# Mutating a minibinder against a PhiE125 gp8 family phage protein

Our target was a PhiE125 gp8 family phage protein from Hyphomicrobiales.

Target sequence: MPAVLLTAPAAEPLGLADAKAYLRLEHDAEDDLVLALIASARDTVERLTRRVLVAQRWRLDAAAPADGVIALKPRPVRDVEEVRVRRPDGGLDAVDPADWRFDWAAERLTLLRPPPVGRIVEIDMACGYGAPEEIPESLRLALRRLVADGFERRSASDGPPADVAGLLAPYRELRL

Starting binder: SMTPREREKEINYLILKVFLLEDYGVDINSAETLDAFDPDSVDNDGDDLEFFKEAFELVKEYLEENR

Here is the predicted structure of the unmutated complex.
């Protein structure tokens, strides 16, 4: 990804208590496994949708196009917080908010006074759907199903616990 | 309980539904709506196209089996 994480999400998209309720686990003995399955499920869904789920902040570094229109990622982009143009000497010029427009529906930034083509534009963004409950229902269900599937495959083996990478390997190869 | 294959199909459906709706404006809710979408129109760097086509086949099977 051409973007740099500025602020990590405050929580996983599926909480431990919610995952345990879905699995009908009434003890804490497997909490480390469930937490690992949650993190792997999040990674799988984010990779397959090319999206980030819980609210987090990113910086996109983009070369200025001639038309001043920059497609934003990672998606979903909820807001553009600041726009800066990198000078040849390495300094940064803040772009007045009146000189750019964020199209929420198209997830694009338009620079109304574009810098020279190829100049690096830094864009600080709020990304993700919001709090875990604001993630689309289909993806929240997919997260629970991925955790349950990984957990069930461990139980079905009756052998030593497999590591999380092995449990979710069928899903980790998918990229959309 | 569902077989591993059935779970795989459903999980792919849940994920692909959001991807197509939000990136392409297509709400897949039947095999017919999925068939109308050309998987080759997905803008990617090319290294995921085969995996994407496999996901499409799984979801088509899911939609047919659940209609």

Every structure and binding outcome here was computed, and none was measured.

## E8Y

We began in the binder's first helix, where E8 rested against target Y171. With E8Y, predicted binding held steady, so the parent, our best design so far, stayed in place.

The tyrosine hydrogen-bonded to target D149 and packed against it, V164 and L168. But the pose shifted, and at target R50 a salt bridge from binder D48 gave way to a backbone hydrogen bond from binder D43. Gains and losses may have cancelled.

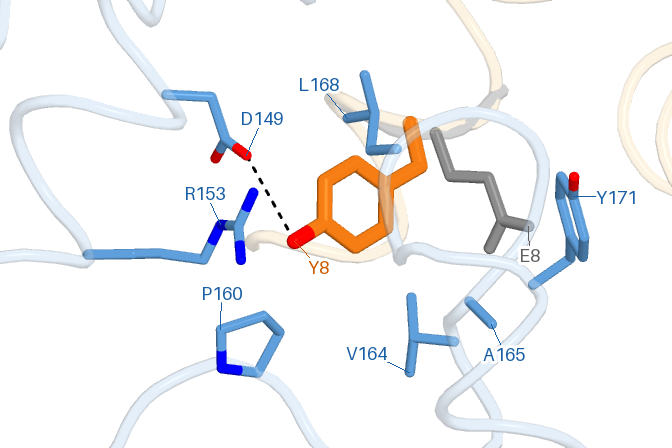
E8Y near target D149, V164, L168 and Y171, with the old side chain gray, the new one orange and target residues blue. Here and below, any dashes link polar atoms that lie close in one sampled model; some don't hold up in repeat predictions, and the text doesn't count them.

## K17L and N44K

Binder K17, in helix 1, had no lasting target contact, while loop residue N44 grazed target R50. Together, these mutations sent predicted binding far below the parent's, and we dropped them.

The mutant had no reliable pose. A lysine beside R50 might be repelled, but either mutation could have been responsible.

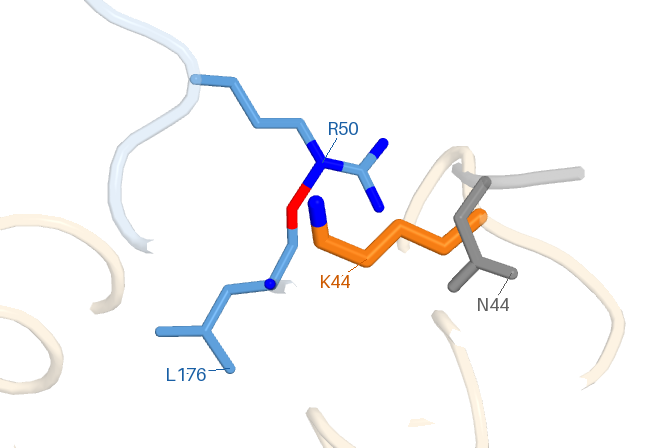
N44K overlaid on the parent's pose, near target R50 and L176.

## F52Q

In the binder's third helix, F52 lay against target L176. Relative to the parent, F52Q made the modelled interaction much weaker and was discarded.

No convincing pose emerged. Polar glutamine probably could not replace the ring's hydrophobic packing, whether against the target or within the binder.

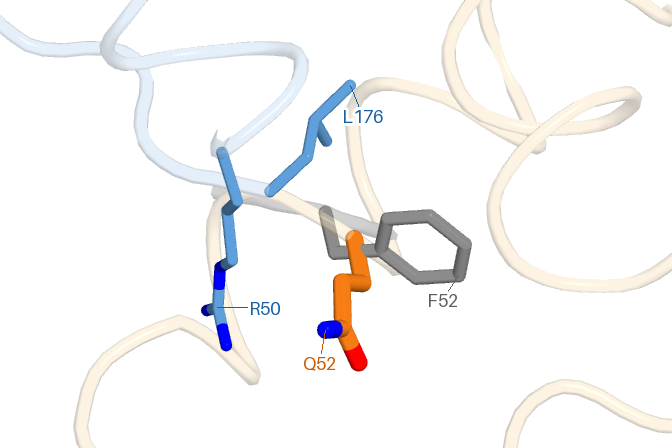
F52Q overlaid on the parent's pose, near target R50 and L176.

## E8Y and D47E

Here we replaced binder E8, the neighbor of target Y171, along with D47, a helix 3 residue without a stable target contact. This mutant was expected to bind on par with the parent, which we kept.

In a shifted pose, Y8 again hydrogen-bonded to target D149 and also reached P160 and P161, while binder E47 stayed unengaged. Binder R5 paired with target D163, and helix 3 gained packing. Why this brought no benefit was unclear.

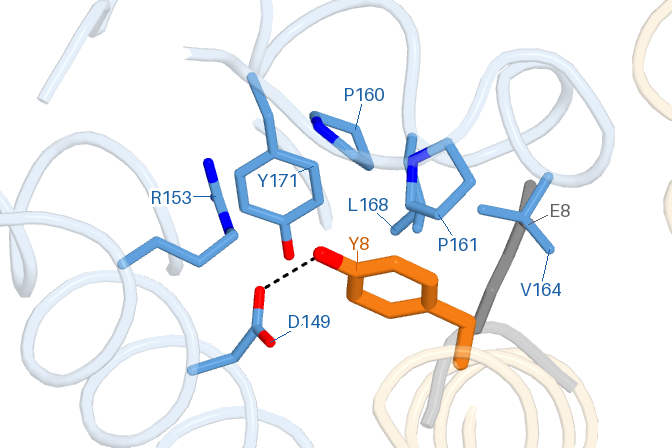
E8Y among target D149, P160, P161, V164 and L168.

## R7K and D47Q

Binder R7, in helix 1, formed salt bridges with target D149 and E152, whereas D47 had no regular partner. With R7K and D47Q, computed binding stayed level, and the parent remained.

K7 kept only the E152 bridge, and Q47 just brushed target R47. The bridge to D149 seemed dispensable.

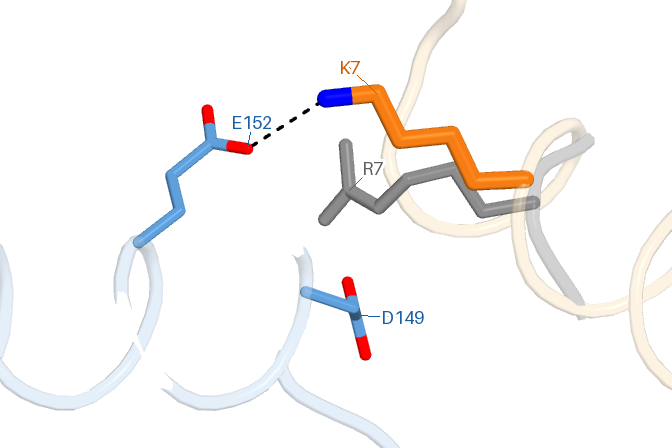
R7K beside target D149 and E152.

## L14K

Binder L14, in helix 1, nestled against target S138, L141 and A142, with a backbone hydrogen bond to S138. L14K took predicted binding sharply down from the parent's, and we set it aside.

The mutant could not be placed with confidence. Burying a charge against this largely nonpolar patch was probably too costly.

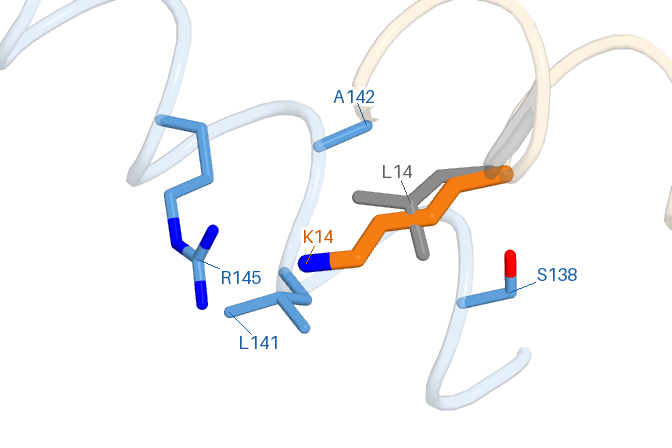
L14K overlaid on the parent's pose, near target S138, L141, A142 and R145.

## N44F

We returned to the binder's loop, where N44 only skimmed target R50. Relative to the parent, N44F made the predicted interaction stronger, and this mutant became the new parent.

The phenylalanine packed against R50. An aromatic ring can lie along an arginine's flat, charged end or its aliphatic stem, which likely turned a glancing contact into a useful one.

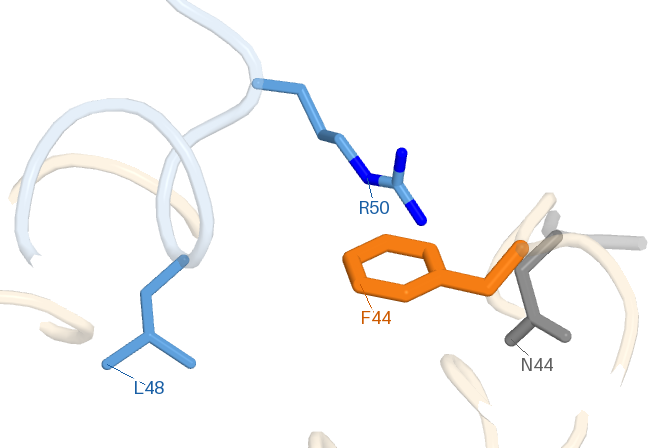
N44F beside target L48 and R50.

## K17Y

In this parent, binder K17 lightly touched target S138. The K17Y mutant was predicted to bind far more weakly and was not kept.

It had no trustworthy pose, which so faint a contact hardly explained. Both mutants lacking K17 had now fared poorly, so perhaps its charge or its role within the binder mattered.

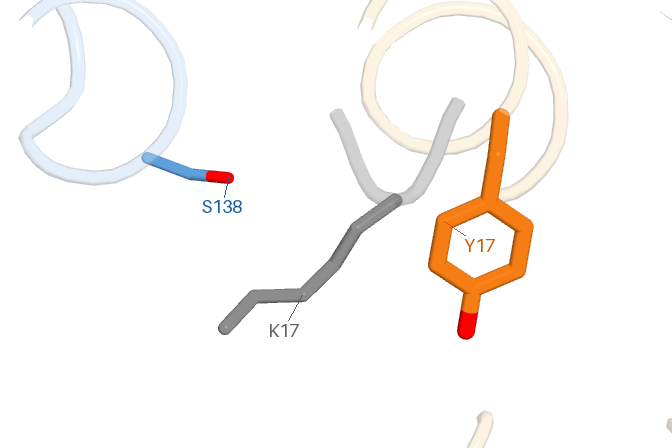
K17Y overlaid on the parent's pose, near target S138.

## L14K on the F44 parent

Binder L14 still sat against target S138, L141 and A142. With L14K, modelled binding again weakened drastically, and we kept the leucine.

Once more the pose was uncertain. The added loop packing apparently could not make up for a charge in this patch.

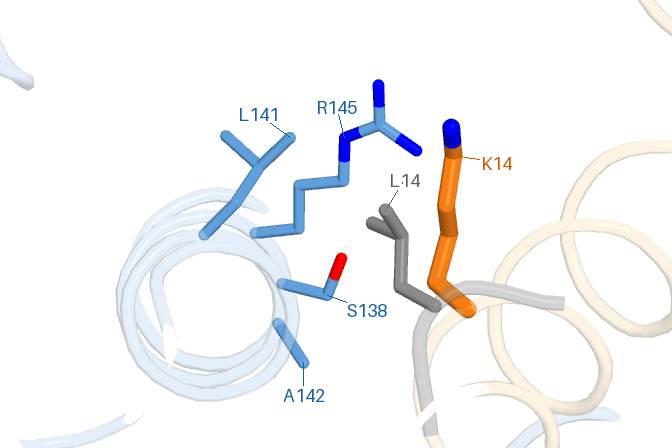
L14K with target S138, L141, A142 and R145.

## E10V and D48M

Binder E10, in helix 1, formed a salt bridge with target R145, and binder D48, in helix 3, bridged to target R47 and R50. The paired mutations put computed binding far below the parent's and were abandoned.

No dependable pose was found. Removing acids that faced arginines was a plausible cause, though we could not divide the blame.

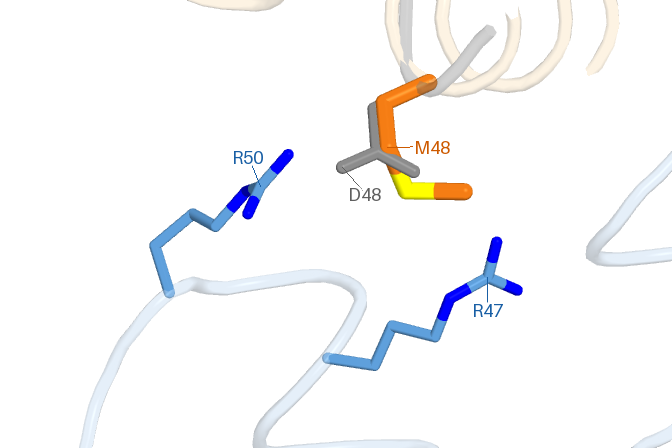
D48M overlaid on the parent's pose, near target R47 and R50.

## E54I

Binder E54, in helix 3, had no persistent target contact. Relative to the parent, E54I made the predicted interaction neither stronger nor weaker, so E54 stayed.

Isoleucine found no partner either, suggesting that its hydrophobic surface had nothing to cover.

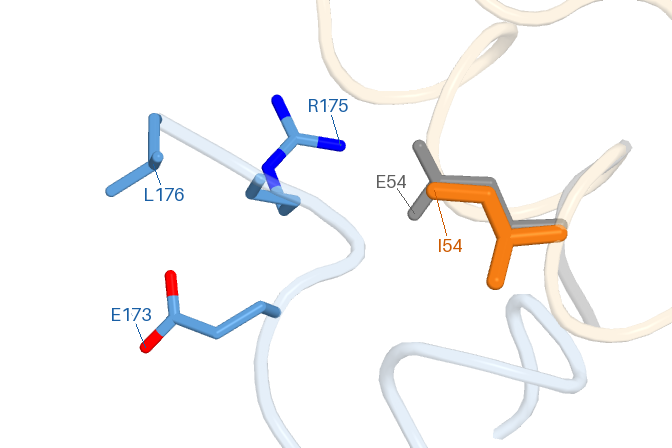
E54I near target E173, R175 and L176.

## E8Y and D23E

Binder E8 now lacked a regular contact, while D23, also in helix 1, formed salt bridges with target R51 and R75. This mutant was expected to bind more strongly than the parent, and we carried both mutations forward.

The pose moved, and Y8 hydrogen-bonded to target D149 and R153. The longer E23 kept both bridges and packed against R51, although it came near the like-charged target E107. E8Y had been neutral earlier, but on a different parent, so neither mutation could take sole credit.

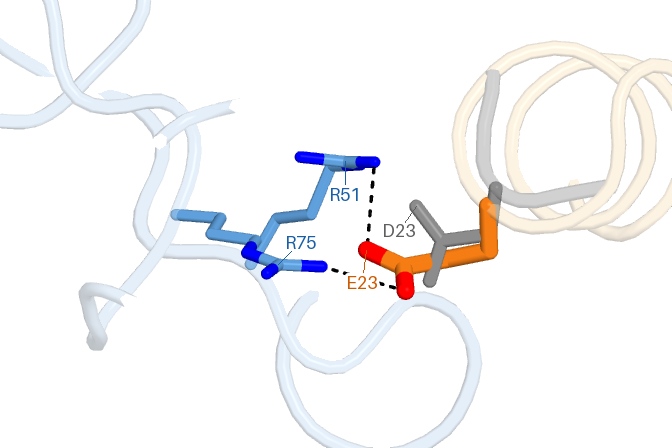
D23E beside target R51 and R75.

## K17L and E22R

Binder K17 grazed target S138. Farther along helix 1, E22 packed against target R51 and Y129, with a salt bridge to the first and a hydrogen bond to the second. With K17L and E22R, predicted binding fell steeply, and the parent stood.

The mutant lacked a credible pose. Arginine facing R51 would presumably be repelled, but losing K17 might have been enough by itself.

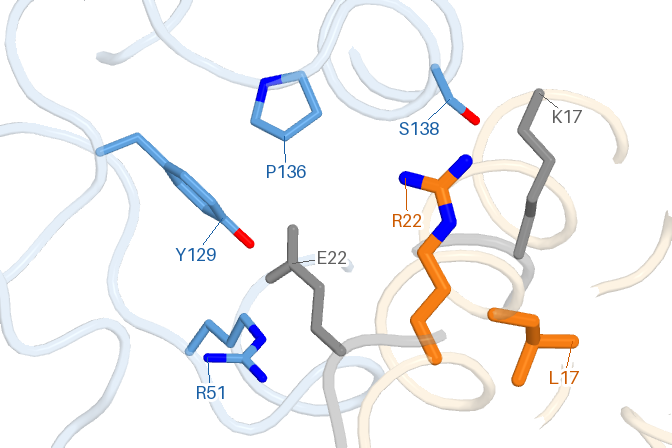
E22R and K17L overlaid on the parent's pose, near target R51, Y129, P136 and S138.

## D48M

Next we changed only binder D48, which was salt-bridged to target R50. D48M drove modelled binding far below the parent's and was rejected.

No pose was well supported. Methionine cannot pair with arginine's charge, so the acid here was probably an important anchor.

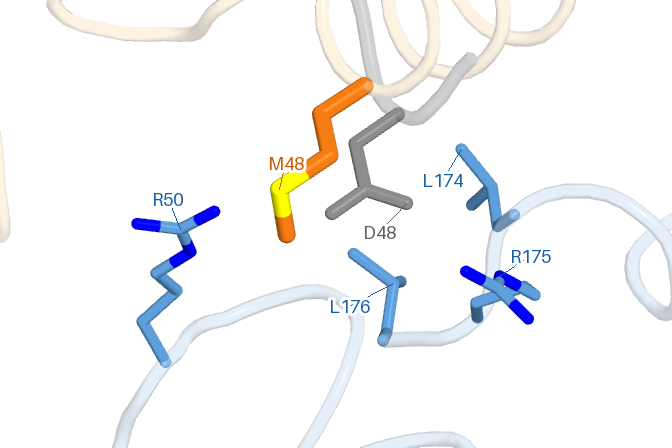
D48M overlaid on the parent's pose, near target R50, L174, R175 and L176.

## N12F

Binder N12, in helix 1, made no sustained contact with the target. Relative to the parent, N12F made the computed interaction stronger, and we adopted it.

The ring settled among target L48, V164, L167 and L168, apparently filling an unused hydrophobic pocket. Binder R5, Y8 and F51 also gained packing, against target D163, V164 and L167 respectively, while binder E23 lost its packing against target R51.

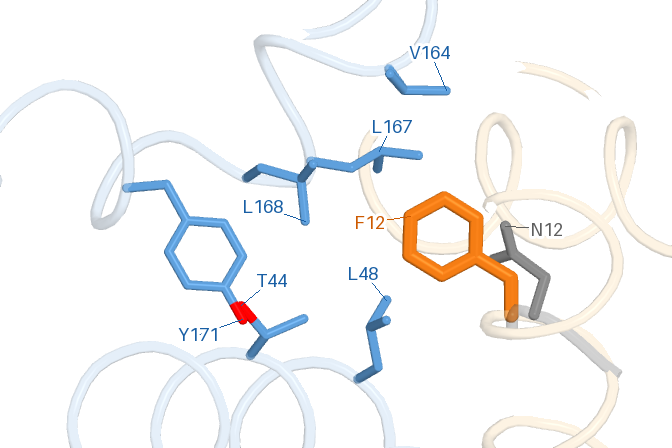
N12F among target L48, V164, L167 and L168.

## D47E

Binder D47 still had no consistent partner on the target. The D47E mutant was predicted to bind about as well as the parent, which we retained.

Glutamate made no lasting contact either. As the earlier mutants suggested, this position seemed indifferent to modest polar changes.

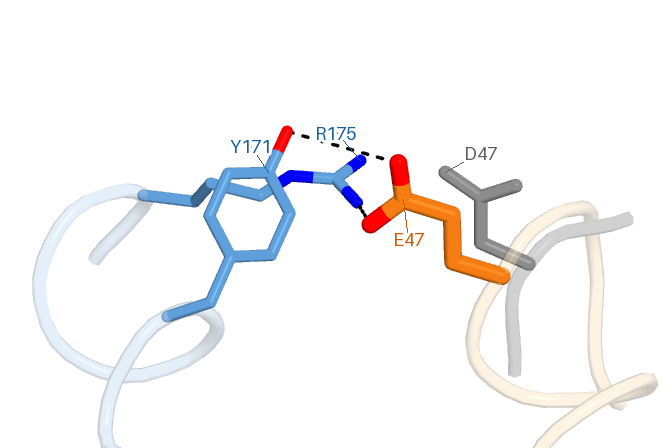
D47E near target Y171 and R175.

## V18P and F51L

Binder V18, in helix 1, packed against target P136 and L139, and binder F51, in helix 3, against target R47 and L167. With V18P and F51L, predicted binding improved, giving us a new parent.

P18 touched only L139, while L51 kept both partners. Binder D43 gained a salt bridge to target K73 and binder F44 reached target T49, though binder R7 lost its bridge to target D149. Proline usually disrupts helices, so this was surprising. A subtle reseating may have helped, but neither mutation was tested alone.

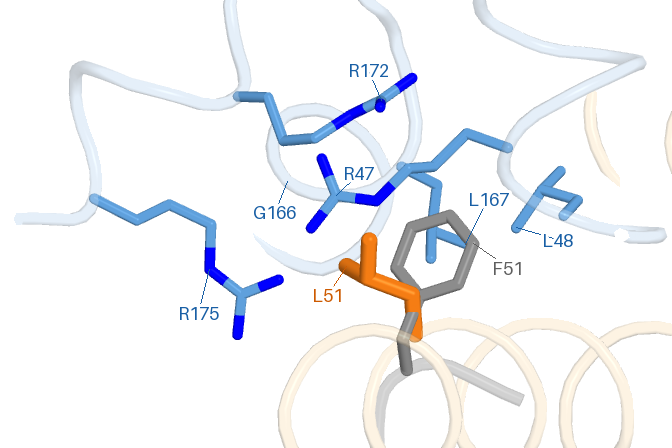
F51L near target R47, L48, G166 and L167.

## F12L

Binder F12 occupied the pocket formed by target L48, V164, L167 and L168. F12L brought predicted binding down from the parent's, so we kept phenylalanine.

Leucine reached only L167. Binder R7 regained its bridge to target D149, but binder D48 lost its bridge to target R47, and binder E54 its packing on L167. Leucine was probably too small to fill the pocket.

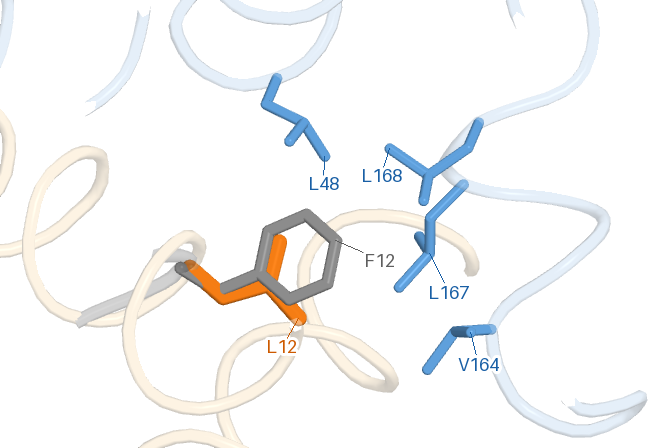
F12L among target L48, V164, L167 and L168.

## What this target wants

The best design carried E8Y, N12F, V18P, D23E, N44F and F51L. It had a confidently modelled interface and was predicted to bind far better than the starting binder.

Final binder: SMTPRERYKEIFYLILKPFLLEEYGVDINSAETLDAFDPDSVDFDGDDLELFKEAFELVKEYLEENR

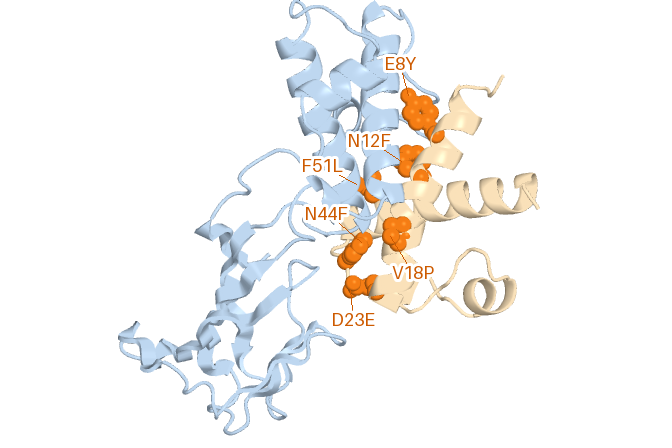
The final complex, with the target pale blue, the binder pale orange and side chains that differ from the start as orange spheres.

The predictions favored a hydrophobic face on binder helix 1, with I11, L14, I15 and F19 covering the target around L48, T49, L139, A142 and L146. They favored a large aromatic at binder position 12, in the pocket by target V164 and L168, and another at 44, against target R50. These two were the only gains traced to single mutations. Binder Y8, P18, E23 and L51 helped only as members of pairs.

Around that core, the models favored acids facing the target's arginines: binder D48 at R47 and R50, E22 and E23 at R51, with E23 also reaching R75, and E10 at R145. The evidence was clearest for D48.

The predictions argued against lysine at binder position 14, a smaller side chain at 12, glutamine at 52, removing the acid at 48, and replacing K17 with a hydrophobic residue. The changes tried at binder positions 7, 47 and 54 made little predicted difference.